Recognition of a helical site on a DUF2267 protein by a nanobody

A protein surface that mixes charged and nonpolar groups poses a problem of compensation. Burying its nonpolar patches is favorable, but each charge stripped of water needs a partner in return. The site considered here, on a DUF2267 domain-containing protein from Salinisphaera, is such a surface, formed mostly by helices. The structures and outcomes that follow are computed predictions, untested by experiment.

Target sequence: MPELGLATIDTSVQETNRWLDALMSELGTHDKQYAFQTLRAVLTTLRDRLPLDQCARFGAQLPLLIRGLYYEGFVPADVPKKYRRADEWRQAIARAGTHIGAEQAGIASRAVFRVLDRELDAGLMNKIGESLPDDIHAVVLH

Starting nanobody: QVQLVESGGGLVQVGGSLRLSCVVSGSISSLSVMGWYRQAPGKRREMVADITSSGSPGYAGSVKGRFTISRDNAKKTSYLQMNNVKPEDTGVYYCRLASYGDYWGQGTQVTVSS

The predicted pose of the binder on its target:
């Protein structure tokens, strides 16, 4: 008997768990809650820093449940944020994820971007990188 | 409920052209991204092109320069113009509407004959 729409839900959960497992490995942790909150903090910070149409293009490539994290609390009228410096990016991460101090925000950013590079199309990720200021782009390079 | 209807698929000769259309019924978000994906026999579904609500297109490397995506927001329609088609372009083409959620069409067959 086919599942009555549950296949979409099952696939979304499996993809989310795969991403979280990959992120735990990149962070060097077994704490899935920490990985989850780290993913959310980096994704929502990226969402707010991208030009609106690139924000939408990137979001469209995310698994459904991760896209939900990405769009949590989104205020489109306020984007893109205008800051250009790496320390401002790190502070934005720390505000979005209070479990992450500004000193750890670079590590968190690189870990998430390593997962993004594995899971998403290389052309998309190159365009996302080009949309970021150079100082910020250097933080997320791995 | 949101429904997507593809049209324009069929048989096309190598080097020829074909235009696919996708019409969305129902409400769509201003953050929507419309796209086209394809699946060849024995292969995974792959992105071909997408386009933002502001009209910014993106393409897979395998089709860049040959295919053009466009959208008409008033008609809630996306178009995929396929030029200089190759045998490897054969497959089922699916329209996608993505925003907070995902909607997919049923697919339209494109077959490139030599």
């Amino acid at each position: 008997m086919p599942e009555l729409g549950l296949a979409t839900i099952d696939t979304s959960v499996q993809e989310t768990n795969r991403w979280l497992d990959a992120l735990m490995s990149e962070l060097g942790t077994h704490d899935k809650q920490y990985a989850f909150q780290t993913l959310r903090a980096v994704l929502t910070t990226l969402r707010d820093r991208l030009p609106l149409d690139q924000c939408a293009r990137f979001g469209a490539q995310l698994p459904l449940l991760i896209r939900g994290l990405y769009y949590e609390g989104f205020v489109p009228a306020d984007v893109p944020k205008k800051y250009r410096r790496a320390d401002e990016w790190r502070q934005a991460i720390a505000r979005a994820g209070t479990h992450i101090g500004a000193e750890q925000a670079g590590i968190a950013s690189r870990a998430v971007f390593r997962v993004l590079d594995r899971e998403l199309d290389a052309g998309l990720m190159n365009k996302i990188g080009e949309s970021l200021p150079d100082d910020i782009h250097a933080v997320v390079l791995h | 409920q949101v429904q997507l209807v593809e049209s324009g698929g069929g048989l096309v000769q190598v080097g020829g052209s074909l235009r696919l259309s996708c019409v969305v019924s129902g409400s769509i978000s201003s953050l929507s991204v419309m796209g086209w994906y394809r699946q060849a026999p024995g292969k995974r579904r792959e992105m071909v092109a997408d386009i933002t609500s502001s009209g910014s297109p993106g393409y897979a490397g395998s089709v860049k320069g040959r295919f053009t995506i466009s959208r008409d927001n008033a008609k809630k329609t996306s178009y995929l113009q396929m030029n200089n088609v190759k045998p490897e372009d054969t497959g089922v083409y699916y329209c996608r509407l993505a925003s907070y959620g995902d909607y997919w069409g049923q697919g339209t067959q494109v077959t490139v004959s030599s």

Residues are numbered sequentially along each chain, without an antibody numbering scheme. At the outset, the binder's D50 and D102 form salt bridges with the target's R57 and R67, respectively, while its S54 and Y37 hydrogen-bond to the target's D53 and Q61. Each design makes substitutions in the template, the best binder so far.

The first design changes S to T at position 56, G to F at 58 and S to P at 99. Predicted binding comes out stronger than for the starting nanobody. In CDR2, G58 only grazes the target's R57, whereas F58 lays a ring against the target's G123 and L124. In CDR3, S99 skims the target's R67 and Y71, whereas P99 nestles against its A56, G59, A60 and Y71. Small target residues let rings approach closely, so nonpolar burial plausibly explains the gain, though the substitutions are not tested separately. T56 keeps only the backbone hydrogen bond to the target's R57, and the binder's Y100 gains one to the target's Y71. This design becomes the template.

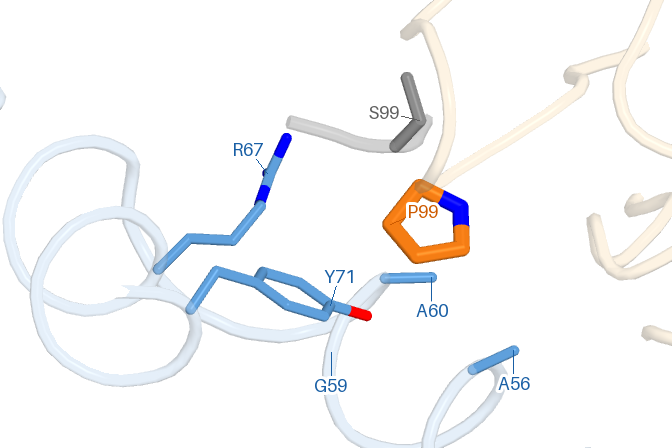
S to P at position 99 beside target A56, G59, A60, R67 and Y71, with the old side chain gray, the new one orange and target residues blue. Only one of the repeated predictions is pictured each time, with dashes for its possible hydrogen bonds; only those that persist from model to model count as bonds in the text.

With T to P at position 52, F to W at 58 and Y to R at 100, predicted binding weakens greatly. No reliable complex emerges, so the new contacts are unknown. In the template, T52 rests on the target's D53 and R57, F58 on its G123 and L124, and Y100 on its A56 and Y71. Proline's backbone constraint, tryptophan's bulk or arginine's charge could each be responsible.

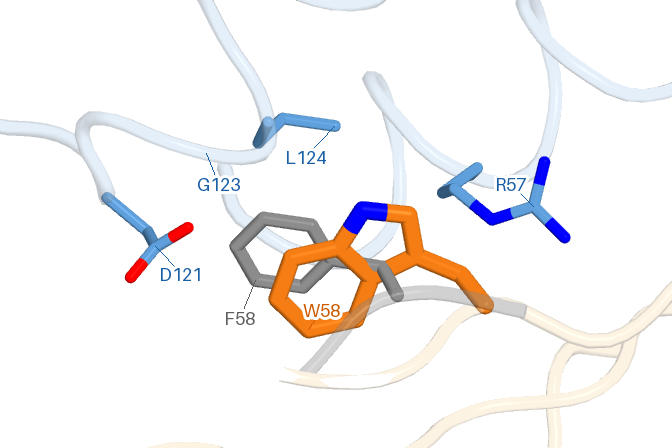
F to W at position 58, near target R57, G123 and L124.

The next design carries L to Q at position 31, D to S at 50 and D to E at 102. It is predicted to bind far more weakly than the template, and its placement is uncertain. L31 in CDR1 has little contact to lose, but both aspartates pair with target arginines. Serine removes one charge and glutamate extends the other, perhaps upsetting both salt bridges.

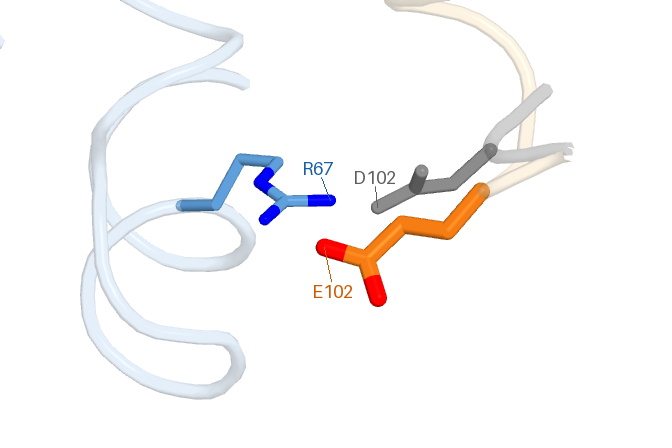
D to E at position 102 near target R67, with the variant overlaid on the template's pose.

With F to G at position 58 and Y to F at 100, computed binding comes out much weaker. Glycine gives up the target's G123 and L124. F100 still touches the target's Y71, but loses the hydrogen bond to it and the contact with A56. Either loss could matter.

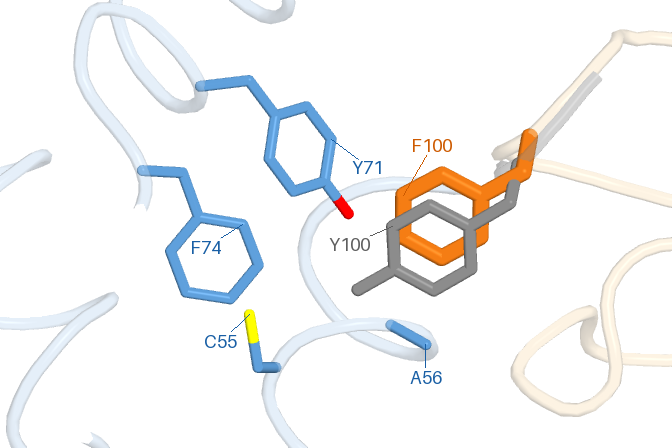
Y to F at position 100, near target A56, Y71 and F74.

With S to T at position 54 and T to D at 56, predicted binding improves greatly. T54 hydrogen-bonds to the target's D53, as serine does. D56 keeps the backbone bond to the target's R57, and adds salt bridges to R57 and K127 and a hydrogen bond to Q54. These partners apparently outweigh repulsion from the target's nearby D53. The contacts point to the aspartate, although threonine may contribute. This becomes the template, in which T52 also hydrogen-bonds to the target's D53 and F58 reaches its K127.

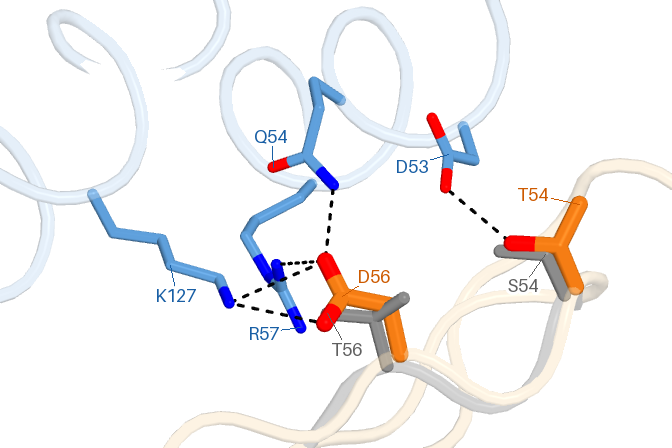
T to D at position 56 and S to T at 54, with target D53, Q54, R57 and K127.

Another design has T to V at position 52, S to I at 53 and Y to K at 100. It is expected to bind far more weakly. Valine keeps threonine's shape and its contact with the target's D53 and R57, but lacks the hydroxyl that bonds to D53. Neither I53 nor K100 holds a lasting contact, so the ring interaction with the target's Y71 disappears. The binder's P99 also leaves the target's G59 and A60.

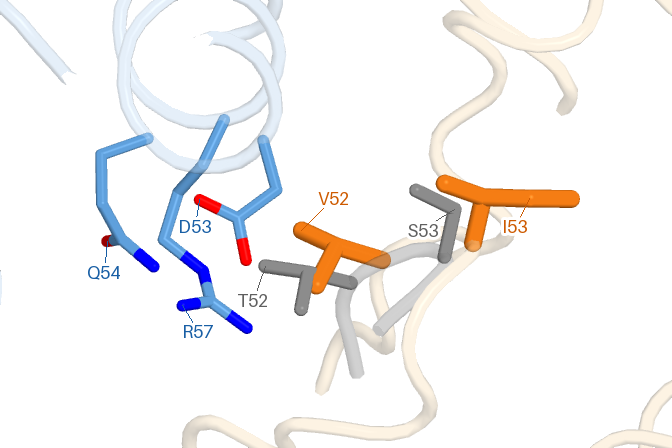
T to V at position 52 and S to I at 53, near target D53, Q54 and R57.

With L to G at position 31 and A to S at 98, predicted binding falls far below the template's. Both positions touch the target only lightly, before and after, so their own contacts explain little. Elsewhere, the binder's T52 loses its hydrogen bond to the target's D53 and its contact with R57, suggesting an indirect shift in the loops.

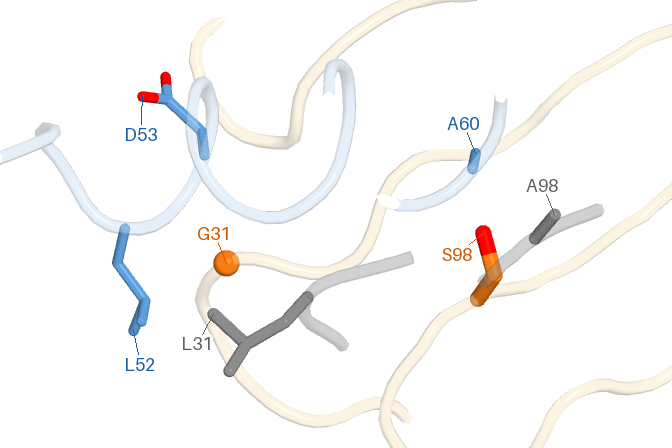
L to G at position 31 and A to S at 98, near target L52, D53 and A60.

With R to N at position 96 and Y to I at 100, modelled binding weakens. R96 hydrogen-bonds to the backbone of the target's A60, despite lying near the like-charged R67. The shorter asparagine makes no lasting contact, and isoleucine only brushes the target's Y71. The binder's L31 gains contact with the target's L52 and P76, apparently too little to compensate.

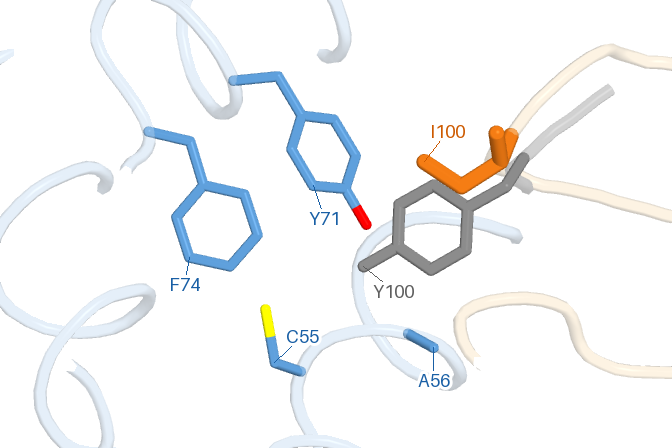
Y to I at position 100, near target A56, Y71 and F74.

A further design combines A to V at position 98 with Y to R at 100. It is predicted to bind much more weakly. Valine, like alanine, just reaches the target's A60, while arginine finds no steady partner in place of the target's A56 and Y71. A flexible, charged chain seems a poor replacement for the ring. The bond from the binder's T52 to the target's D53 is lost too.

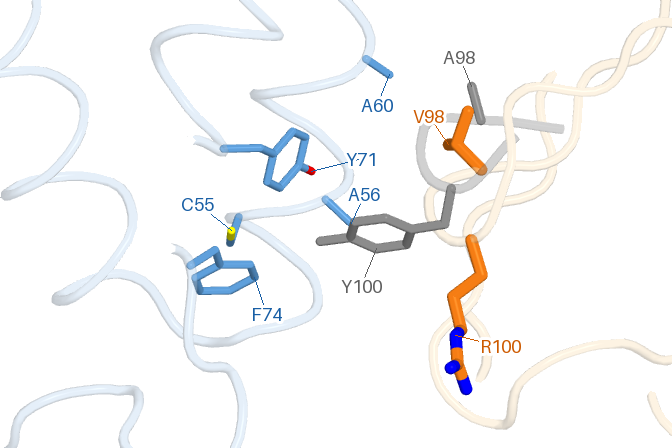
Y to R at position 100 and A to V at 98, near target A56, A60 and Y71.

With D to S at position 50, P to I at 57 and Y to L at 100, computed binding comes out far weaker. The nanobody docks differently: S50 hydrogen-bonds to the target's H30, I57 grazes that histidine, and L100 meets the target's Q104. Losing both the salt bridge to the target's R57 and the ring against its Y71 may leave too little to hold the original orientation.

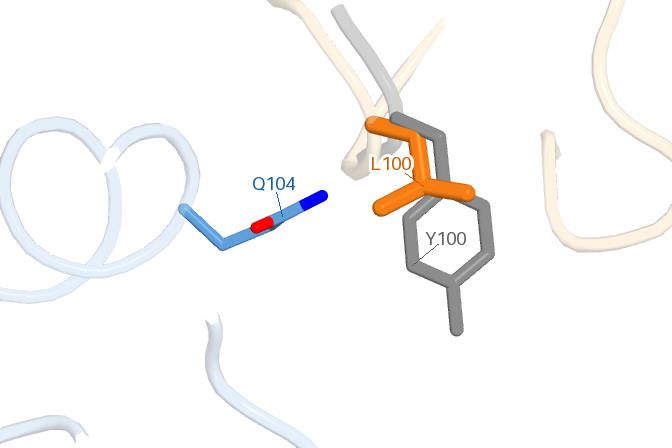
Y to L at position 100 near target Q104, with the template overlaid on the new pose.

With L to V at position 31 and A to S at 98, predicted binding weakens sharply. V31 gains contact with the target's L52, and S98 stays at the edge of its A60. Yet the binder's T52 and T54 loosen their hold on the target's D53, just as when S98 accompanies G31. The shared serine is a suspect, but both designs also remove leucine.

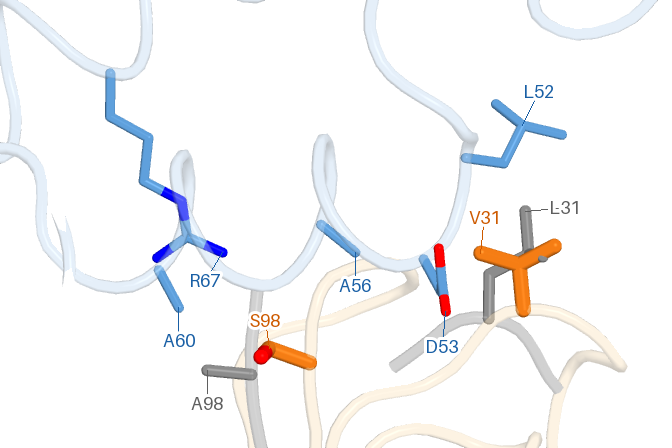
L to V at position 31 and A to S at 98, near target L52, A56 and A60.

The next design changes F to R at position 58, R to F at 96 and P to L at 99. It is expected to bind far more weakly, with no dependable docking. In the template's geometry, R58 would bring positive charge near the target's K127, F96 could not bond to the backbone of its A60, and leucine would replace a closely fitted proline.

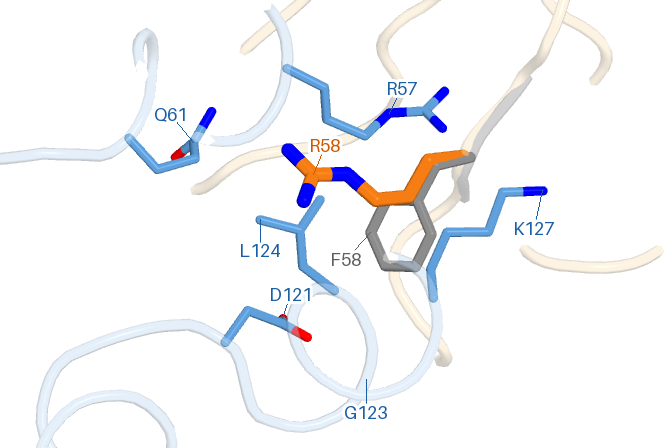
F to R at position 58 near target G123, L124 and K127, with the variant overlaid on the template's pose.

With V to L at position 33 and F to G at 58, predicted binding comes out much weaker. The complex is too uncertain to assign contacts. V33 in CDR1 sits against the target's A56 and R57, where leucine may be too long, and glycine again removes the ring that covers the target's L124.

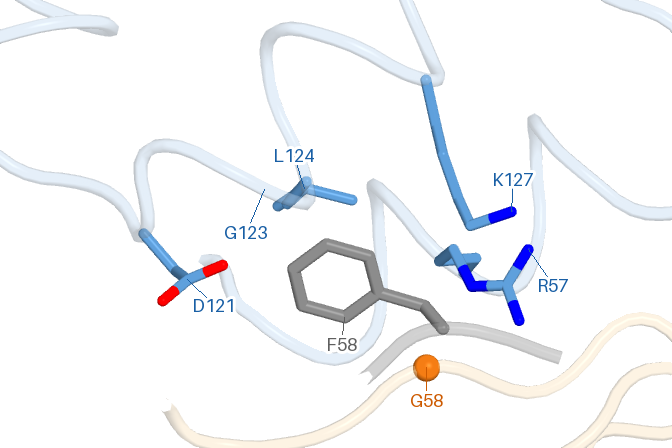
F to G at position 58, near target G123, L124 and K127.

With D to E at position 56 and F to P at 58, computed binding drops steeply. No convincing arrangement is found. Glutamate preserves the charge but may overshoot aspartate's position between the target's R57 and K127, while proline lacks phenylalanine's reach and constrains the backbone.

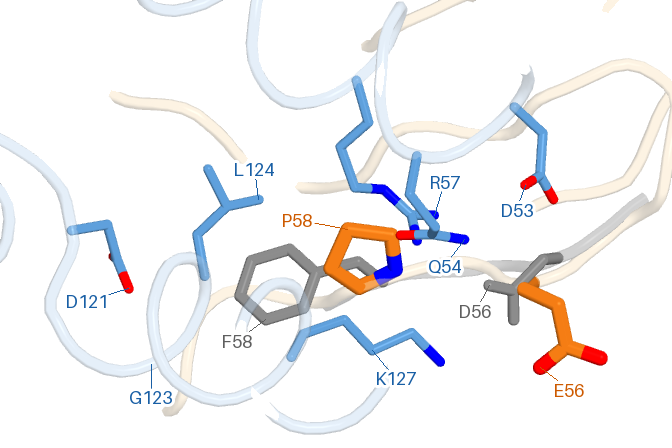
D to E at position 56 and F to P at 58 near target R57, L124 and K127, with the variant overlaid on the template's pose.

Another design pairs A to V at position 98 with P to L at 99. It is predicted to bind far more weakly. V98 makes fuller contact with the target's A60, but L99 abandons the target's A56, G59 and A60 and only skims Y71. Proline's compactness and rigidity therefore seem more useful here than a larger nonpolar group.

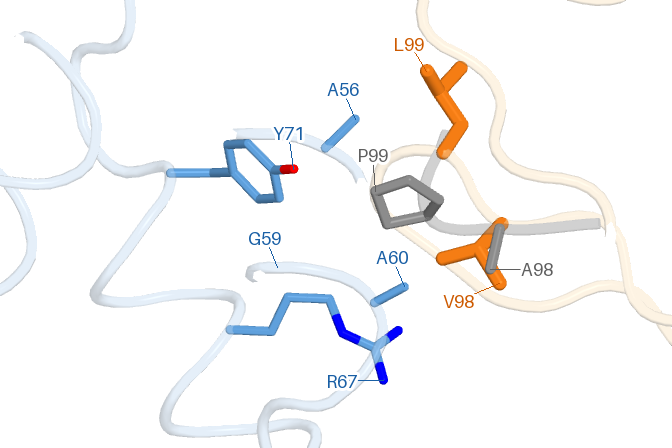
P to L at position 99 and A to V at 98, near target A56, G59, A60 and Y71.

With T to G at position 54, F to Y at 58 and R to S at 96, expected binding comes out far weaker. The binder has no well-defined placement. Glycine removes the hydroxyl that bonds to the target's D53, and serine probably cannot reach the backbone of its A60. These losses prevent a separate judgment of tyrosine against the target's L124.

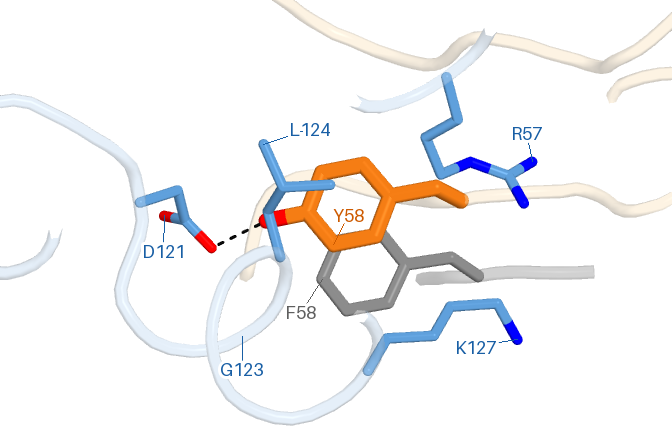
F to Y at position 58, near target G123, L124 and K127.

With R to S at position 96 and D to N at 102, predicted binding weakens greatly. Again no trustworthy complex forms. Asparagine cannot preserve the salt bridge to the target's R67, and serine likely forfeits the bond to its A60. Removing a positive charge near R67 apparently does not offset these costs.

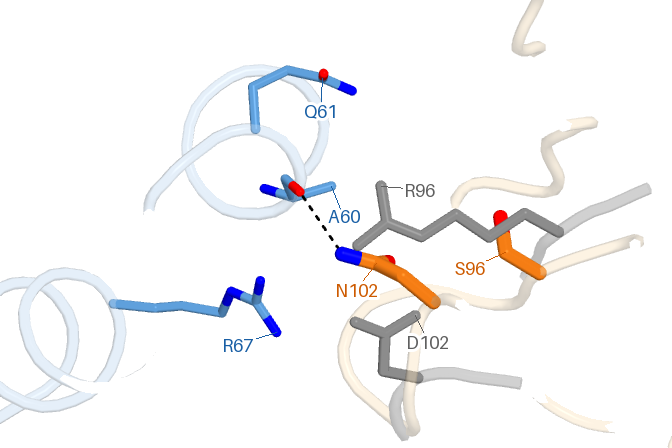
R to S at position 96 and D to N at 102, near target A60, Q61 and R67.

The best design overall is predicted to bind far more strongly than the starting nanobody. It carries S to T at position 54, S to D at 56 (by way of T), G to F at 58 and S to P at 99.

Final nanobody: QVQLVESGGGLVQVGGSLRLSCVVSGSISSLSVMGWYRQAPGKRREMVADITSTGDPFYAGSVKGRFTISRDNAKKTSYLQMNNVKPEDTGVYYCRLAPYGDYWGQGTQVTVSS

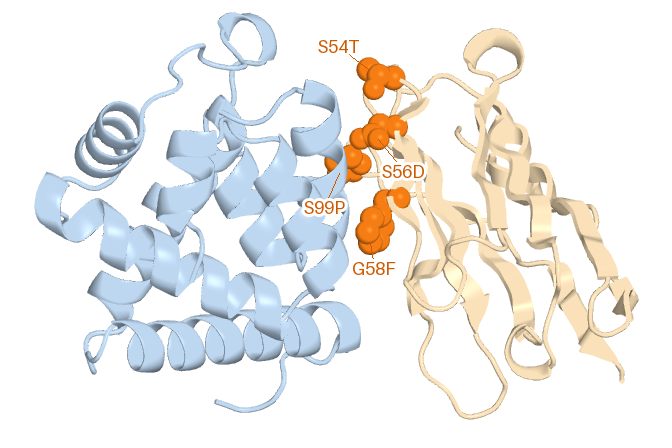
The final complex, with the target pale blue, the binder pale orange and side chains that differ from the start as orange spheres.

For this target, the predictions favor short acidic side chains facing its basic residues: the binder's D50 and D56 at R57, D56 also at K127, and D102 at R67. They favor hydroxyls at binder positions 52 and 54 for the target's D53, and a long hydrogen-bond donor, R96, for the backbone of its A60. Nonpolar contact comes from the binder's F58 on the target's G123 and L124, a compact P99 against its A56, G59 and A60, and Y100, which offers its Y71 both a ring and a hydroxyl. The binder's V33 and framework residues Y37 and M47 complete the interface, meeting the target's A56, Q61 and L124, respectively.

The predictions disfavor designs that neutralize or lengthen the aspartates, replace F58, P99 or Y100, or shorten R96. Even the lightly engaged L31 and A98 seem best left alone. Because every design combines substitutions, these preferences are inferred from patterns across designs, and none is established for a single residue.